Mutations in a nanobody designed against 7,8-dihydroneopterin aldolase

The target was 7,8-dihydroneopterin aldolase, a folate biosynthesis enzyme, from Leptonema illini. The site was a surface of helices and loops where charged and small polar side chains lay alongside two leucines. All structures and outcomes described here were computed, and none was measured.

Target sequence: MADRILIRDLRLRCLIGIHPEERETAQELRIHLTLFTDIRKAAASDFIGDAVDYQKVTEHILDFTETSSRLLLETLIEDMARMILVNFSAVEALQLRVEKPAALPLARFAGIEIERSRADFGI

Starting nanobody sequence: QVQLVESGGGLVQVGGSLRLSCVVSGSIPFKYPVGWYRQAPGKRREMVADIDNAGNTNYAGSVKGRFTISRDNAKKTSYLQMNNVKPEDTGVYYCRLIAKQSYWGQGTQVTVSS

This is the structural model for those sequences.
């Protein structure tokens, strides 16, 4: 049973989608992330090296979105989940939701939400 | 100062091949997506292909199967291999580095003759 580190409504711009205008201009994505980990070691030591540094997690997500030109939200979210788990070994699993607010005229957003563990990626 | 320089354009016969290069220089990391665009006379500029740092590639339908985009991060260079060219491929080809702001090259002319 893991504690939860929450990053909610992270707003970043990313090239995403198959339509010609989407290949030219980055879109806002809204990212919601829950990291499952055990915070008790960091709580006892008060040492940043024992914690999952959520600022660094955010920096990795920013770099990922800035360097991506993936077409499908499915590919983006899967690769983002893998990137997070690979770079933050103390994270056992995550819930990740990526919302594309401009995708549908009659809806607030279209999006994908996944749950992934380290085992799902063989790491 | 960021500079993009396209090269490799010229005259090519229908059905032939041509390879364009785009060298990126200056104080910017070569980690952002690179795109190739083209503009025919009297037409709007259109996307041809793009490639991200991980090597994911995307193509306009009109060139898919005929053109191949690649990048060499060590040389800060993107390539567009144009095979089986058609008259409608004629135009000025631009490379674009898609960072927080876009950087564009000056373009290289490709002319497809019968």
């Amino acid at each position: 049973m893991a504690d939860r580190i929450l990053i909610r409504d992270l707003r970043l711009r990313c090239l995403i989608g198959i339509h010609p205008e989407e290949r030219e201009t980055a879109q806002e994505l809204r990212i919601h992330l829950t990291l499952f980990t055990d915070i008790r070691k960091a709580a006892a030591s008060d040492f940043i090296g024992d914690a999952v540094d959520y600022q660094k997690v955010t920096e990795h997500i920013l770099d990922f979105t800035e360097t991506s030109s993936r077409l499908l939200l499915e590919t983006l979210i899967e690769d983002m989940a893998r990137m997070i788990l690979v770079n933050f070994s103390a994270v056992e699993a995550l819930q990740l939701r990526v919302e594309k607010p401009a995708a549908l005229p009659l809806a607030r957003f279209a999006g994908i939400e996944i749950e992934r563990s380290r085992a799902d990626f063989g790491i | 100062q960021v500079q993009l320089v396209e090269s490799g354009g010229g005259l090519v016969q229908v059905g032939g091949s041509l390879r364009l290069s785009c060298v990126v220089s200056g104080s910017i990391p070569f980690k952002y997506p690179v795109g190739w665009y083209r503009q025919a006379p009297g037409k709007r500029r259109e996307m041809v292909a793009d490639i991200d740092n991980a090597g994911n590639t995307n193509y306009a339908g009109s060139v898919k199967g005929r053109f191949t985009i690649s990048r060499d991060n060590a040389k800060k260079t993107s390539y567009l291999q144009m095979n089986n060219v058609k008259p409608e491929d004629t135009g000025v080809y631009y490379c674009r580095l898609i960072a927080k702001q876009s950087y564009w090259g000056q373009g290289t002319q490709v002319t497809v003759s019968s």

Residues were numbered sequentially along each chain, not by an antibody scheme. In the starting model, the binder's CDR1 loop met target L15, D63, E66, T67 and S69. CDR2 lay along target residues T67 to L71 and reached target R23, while CDR3 touched target L15 and E24. Each candidate was made by mutating the best binder so far, called the incumbent, and was compared with it.

Candidate 1 carried K100→R in CDR3, where the lysine only grazed target E66. It was predicted to grip the target about as firmly as the starting design, which remained the incumbent. The arginine lay against E66 and formed a salt bridge with it. That pairing may have added little because ion pairs at the edge of an interface compete with water.

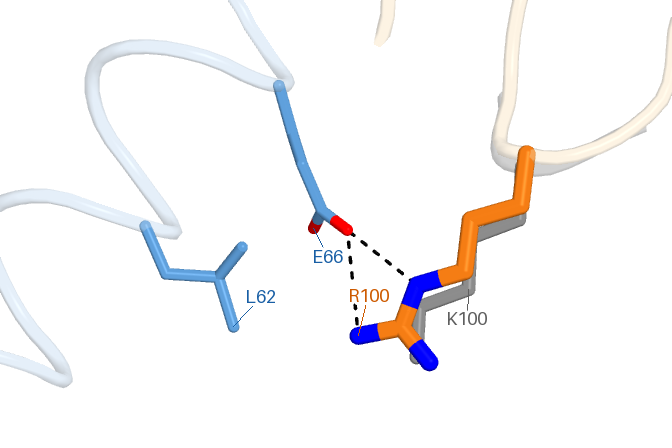
K100→R is shown with target L62 and E66, with the old side chain in gray, the new one in orange and target residues in blue. In every panel, a dashed line is a polar contact in that particular model; only those that persist from model to model count as bonds in the text.

Candidate 2 combined R96→N and I98→V in CDR3. R96 had hydrogen-bonded to the backbone of target E24, and I98 had rested on target L15. Predicted binding was stronger than the incumbent's, and both mutations were kept. N96 preserved the hydrogen bond, while V98 touched target E24, T25 and A26 as well as L15. Binder K31 and R45 gained salt bridges to target E66 and E24, respectively, and binder Y37 bonded to the backbone of target R23. Binder M47 lost contact with R23, and binder D52 lost a hydrogen bond to target S69 and its salt bridge to target R70. The smaller side chains may have let CDR3 settle closer, but neither mutation could be credited alone.

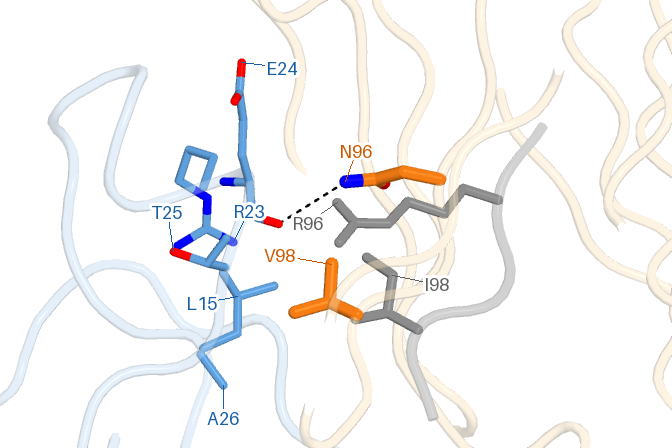
R96→N and I98→V are shown with target L15, R23, E24, T25 and A26.

Candidate 3 paired Y32→N in CDR1 with A99→N in CDR3. The tyrosine had lain against target E66, and the alanine had brushed target A26. Swapping in the asparagines left a far weaker predicted binder, which was discarded. No reliable model of the complex emerged. Loss of the aromatic ring was a plausible cause, although its effect could not be separated from that of A99→N.

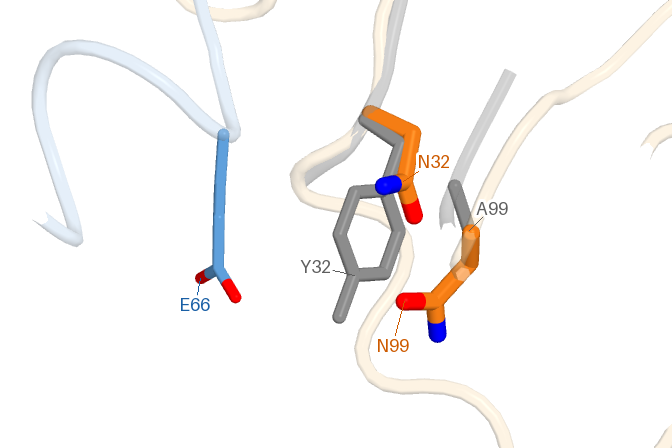
Y32→N and A99→N are laid onto the incumbent's pose, with target E66 drawn.

Candidate 4 introduced N56→H in CDR2, at a residue in marginal contact with target S69. The modelled grip was about as firm as before, and the incumbent stayed. Histidine also only skimmed S69, suggesting that neither polar side chain contributed much in this setting.

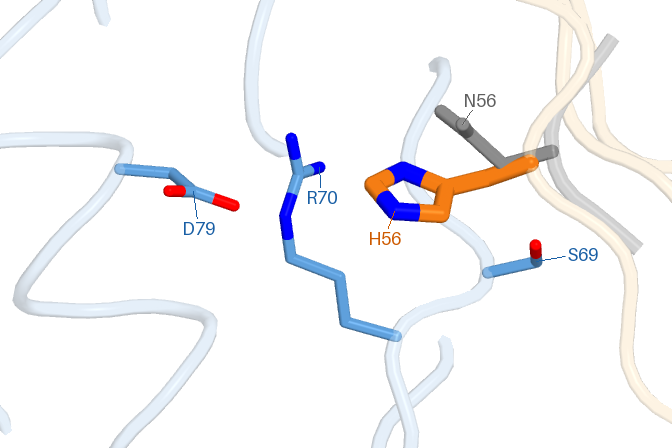
N56→H is shown with target S69, R70 and D79.

Candidate 5 carried N58→Y in CDR2. The asparagine had hydrogen-bonded to the backbone of target S69 and touched target L71. The variant was predicted to bind far less strongly than the incumbent and was dropped. It could not be placed on the target with confidence, so no new contacts were available to explain the result.

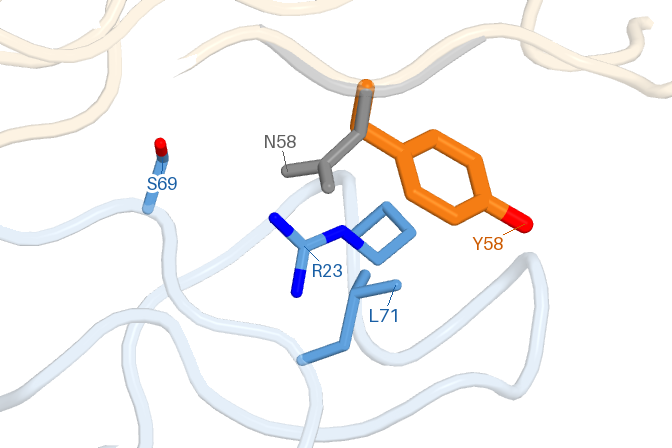
N58→Y is laid onto the incumbent's pose beside target R23, S69 and L71.

Candidate 6 introduced S102→K in CDR3, where the serine had hydrogen-bonded to the backbone of target E24. The swap produced a stronger predicted binder, which became the incumbent. K102 lay along E24, formed a salt bridge with it and hydrogen-bonded to target T25. Binder D52 recovered its bonds to target S69 and R70, while binder V98 lost contact with target E24, T25 and A26. The long, positive lysine probably helped by reaching an acidic group whose charge serine could not balance.

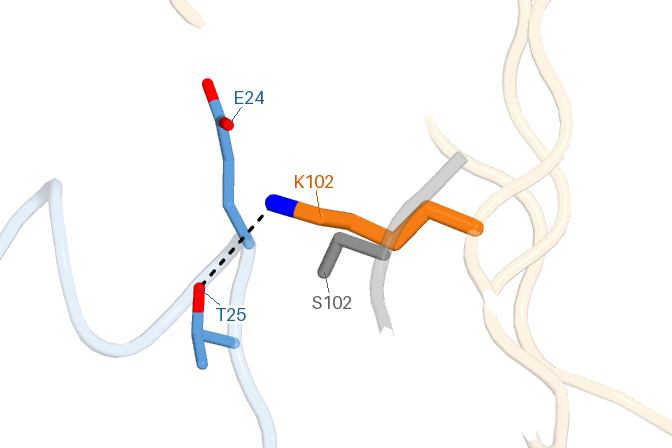
S102→K is shown with target E24 and T25.

Candidate 7 carried Y32→R, replacing the CDR1 ring that rested on target E66. It was expected to hold the target far less firmly than the incumbent and was rejected. Its bound position was uncertain. Although arginine complements glutamate in charge, the result suggested that the shape of the tyrosine mattered more.

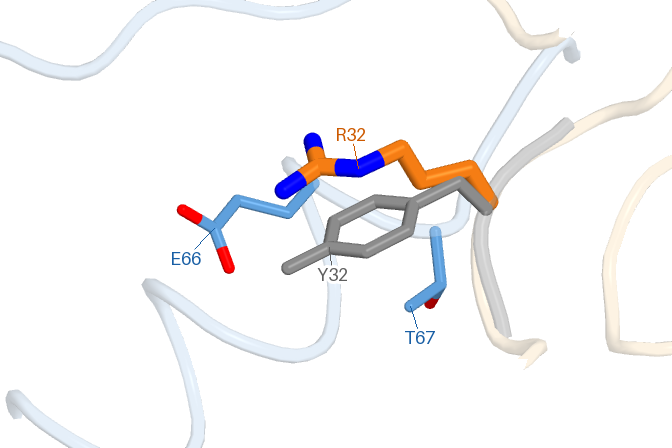
Y32→R is laid onto the incumbent's pose beside target E66 and T67.

Candidate 8 repeated N58→Y, now with K102 present. As before, the asparagine had bonded to the backbone of target S69 and touched target L71. Computed binding was stronger than the incumbent's, and the mutation was carried forward. Y58 gave up the hydrogen bond but lay against both target R23 and L71, and binder M47 regained contact with R23. Binder K102 exchanged its hydrogen bond to target T25 for one to the backbone of target E24, while binder R45 and W104 lost their contacts with E24. The broad ring plausibly suited the leucine and the long arginine side chain. Only S102→K distinguished this variant from candidate 5, so the lysine may have steadied a pose in which the tyrosine fitted.

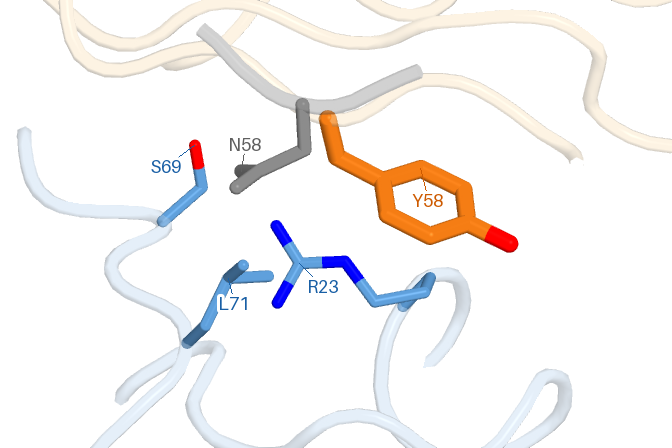
N58→Y is shown with target R23, S69 and L71.

Candidate 9 combined D50→E in CDR2 with V98→A in CDR3. D50 had made a salt bridge with target R23 and a hydrogen bond with target S69, and V98 had rested on target L15. The substitutions left a much weaker binder in the prediction and were not kept. E50 retained the salt bridge but touched S69 without bonding to it, and A98 only grazed target L15 and E66. Binder N56 also lost contact with target R70. Either a poorer fit of the longer acid or reduced cover over the leucine could have accounted for the decline.

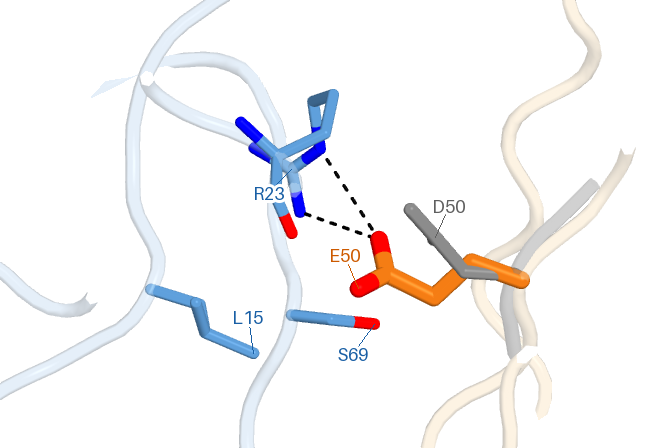
D50→E is shown with target L15, R23 and S69.

Candidate 10 revisited K100→R, at a lysine that now had no consistent contact with the target. Its predicted grip roughly matched that of the incumbent, which was retained. Arginine again formed a salt bridge with target E66, supporting the inference that this pairing was worth little.

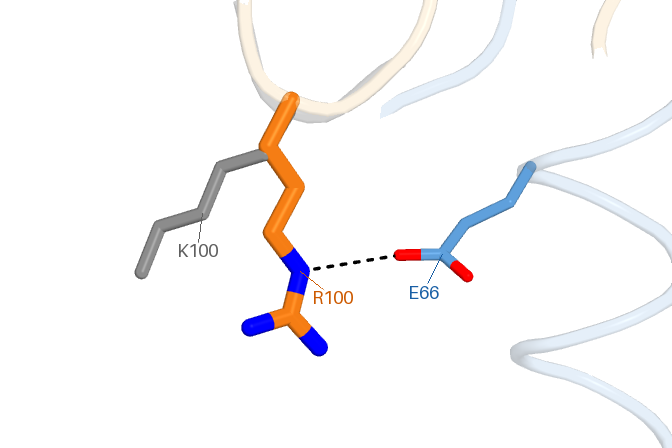
K100→R is shown with target E66.

Candidate 11 joined Y32→F in CDR1 to N56→W in CDR2. The original residues had lain against target E66 and R70, respectively. This variant was computed to bind less strongly than the incumbent and was set aside. F32 kept the contact with E66, while W56 touched target R70 and T75 and hydrogen-bonded to target D79. These added contacts did not explain the decline, which could have come from losing the tyrosine hydroxyl or from accommodating the bulky tryptophan.

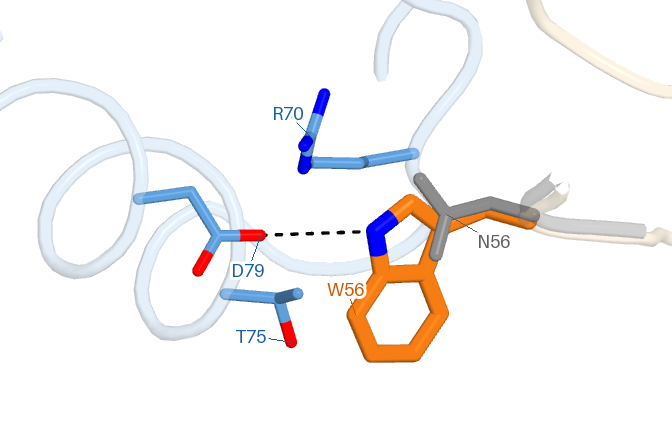
N56→W is shown with target R70, T75 and D79.

Candidate 12 carried K31→S in CDR1 and D52→L in CDR2. K31 had formed a salt bridge with target D63 and touched target T67. D52 had sat against target S68 and S69, with hydrogen bonds to S69 and a salt bridge to target R70. Swapping in the pair gave a far weaker predicted binder, and the incumbent stood. The complex could not be modelled reliably. Each mutation removed a charge matched to the target, and leucine cannot make side-chain hydrogen bonds, so either or both may have been responsible.

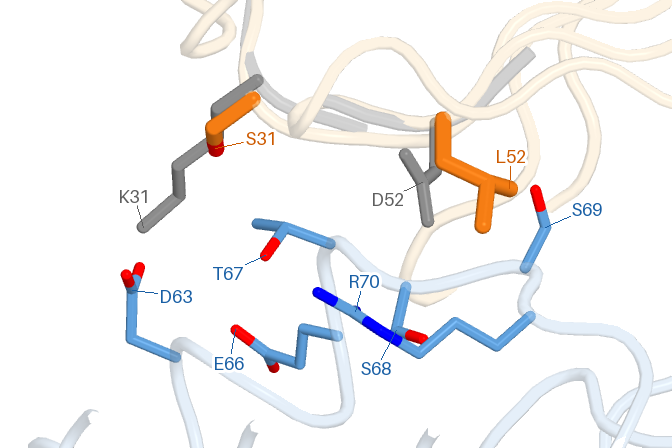
K31→S and D52→L are laid onto the incumbent's pose beside target D63 and E66 to R70.

Candidate 13 combined N56→H in CDR2 with V98→R in CDR3, at residues that had touched target R70 and L15, respectively. The resulting binder was predicted to grip more firmly and replaced the incumbent. H56 stayed against R70, and R98 kept the L15 contact while hydrogen-bonding to the backbone of target R23 and E24. Target E24 also gained a hydrogen bond from binder Y37 and a salt bridge from binder K102. Arginine probably fitted because its hydrocarbon stem could cover the leucine while its tip reached backbone carbonyls. The neutral result for N56→H in candidate 4 pointed to R98 as the main contributor, although that comparison involved an earlier incumbent.

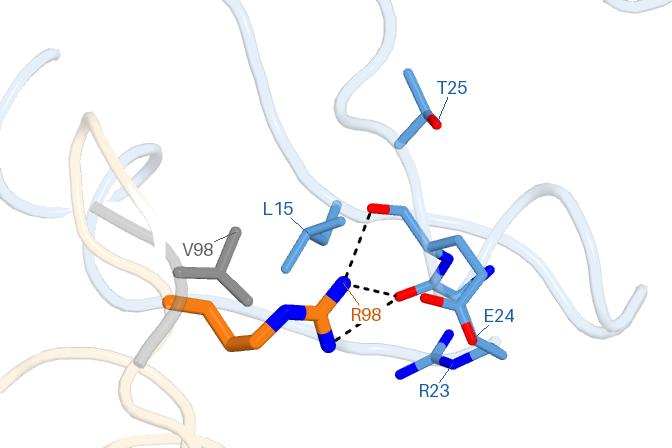
V98→R is shown with target L15, R23, E24 and T25.

Candidate 14 paired Y32→S with D52→E, altering the CDR1 ring on target E66 and the CDR2 aspartate that engaged target S68, S69 and R70. Predicted binding fell far below the incumbent's, and neither mutation was kept. No dependable bound arrangement was found. Serine removed most of the side-chain surface at position 32, and glutamate may have been too long for the bonds at position 52, but the two effects were not separated.

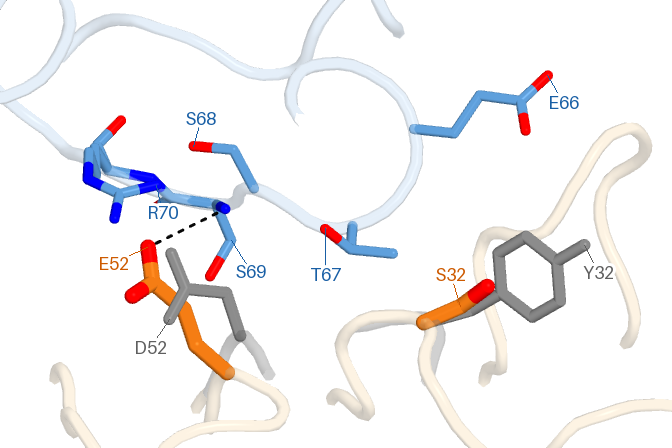
Y32→S and D52→E are shown with target E66 to R70.

Candidate 15 carried D52→N and A54→M in CDR2. The aspartate had bonded to target S69 and R70, whereas the alanine had scarcely reached R70. The exchange left a much weaker binder by computation, and it was discarded. Its placement on the target was unresolved. Asparagine resembles aspartate in shape but lacks the charge for a salt bridge, which may have been costly. Crowding by the methionine was also possible.

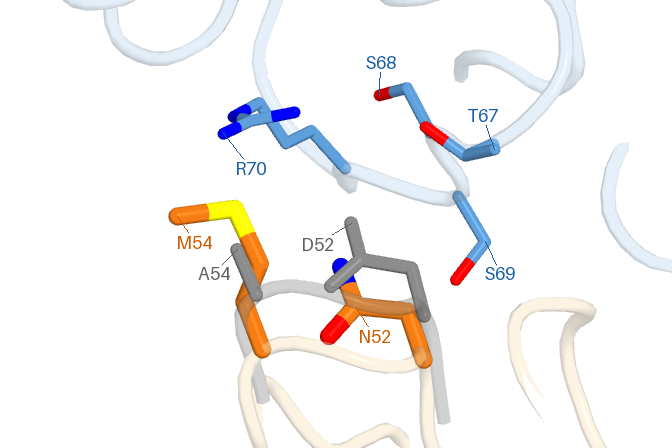
D52→N and A54→M are shown with target T67 to R70.

Candidate 16 introduced I51→Y in CDR2, where the isoleucine made only a glancing contact with target S69. The modelled grip was far less firm, and the incumbent was unchanged. The tyrosine likewise hardly met S69, but contacts shifted elsewhere. Binder Y37, R98 and K102 lost hydrogen bonds to target E24, although R98 and K102 now leaned against it and K102 bonded to target T25. Position 51 usually faces into the nanobody fold, so the larger ring may have disturbed the binding surface indirectly.

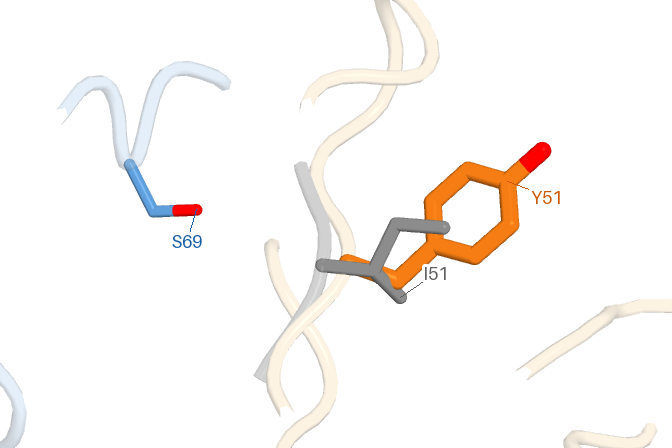
I51→Y is shown with target S69.

Candidate 17 repeated Y32→R, again replacing the ring on target E66, now with H56, Y58 and R98 in the binder. The variant was predicted to bind less strongly than the incumbent and was not adopted. R32 lay against E66 and formed a salt bridge with it. However, binder K31 lost its contacts with target D63 and T67, and binder Y37 lost its hydrogen bond to target E24. The new ion pair apparently did not compensate for unsettling the neighboring lysine.

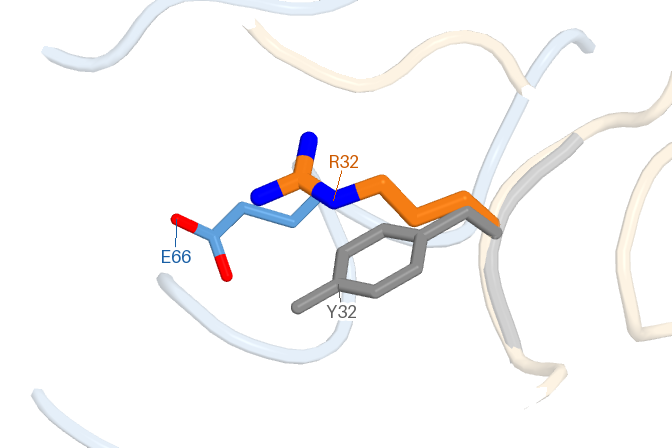
Y32→R is shown with target E66.

The best design overall was candidate 13, which differed from the start by N56→H, N58→Y, R96→N, I98→R and S102→K. It was predicted to bind far more strongly than the starting nanobody, and its interface was modelled with confidence.

Final nanobody sequence: QVQLVESGGGLVQVGGSLRLSCVVSGSIPFKYPVGWYRQAPGKRREMVADIDNAGHTYYAGSVKGRFTISRDNAKKTSYLQMNNVKPEDTGVYYCNLRAKQKYWGQGTQVTVSS

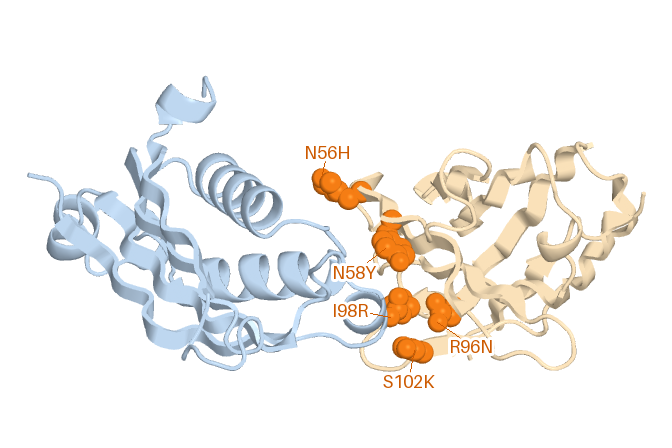
The whole final complex is shown with the target in pale blue, the binder in pale orange and the side chains that differ from the start as orange spheres.

Taken together, the predictions favored a binder that matched the site's charges locally and bonded to its exposed backbone. In CDR2, this meant short acidic side chains, with D50 facing target R23 and D52 engaging target S69 and R70, alongside a backbone bond from binder N53 to target T67. An aromatic Y58 over target R23 and L71 was favored only once K102 was present. In CDR1, the preferred residues were K31 against target D63, Y32 against target E66 and the unvaried P33 against target L15, T67 and S69. In CDR3, the models favored long, positive side chains, with R98 covering target L15 and bonding to the backbone of target R23 and E24, and K102 pairing with E24. The binder's framework residues Y37 and M47 supported the same patch.

The predictions argued against a bulky ring at binder position 51 and against replacing Y32 or D52, although D52 was only ever changed together with another residue. They also disfavored lengthening D50 while shrinking position 98 to alanine. Additional contacts were not sufficient in themselves, since neither an arginine paired with target E66 nor the variant with a tryptophan reaching target D79 improved predicted binding.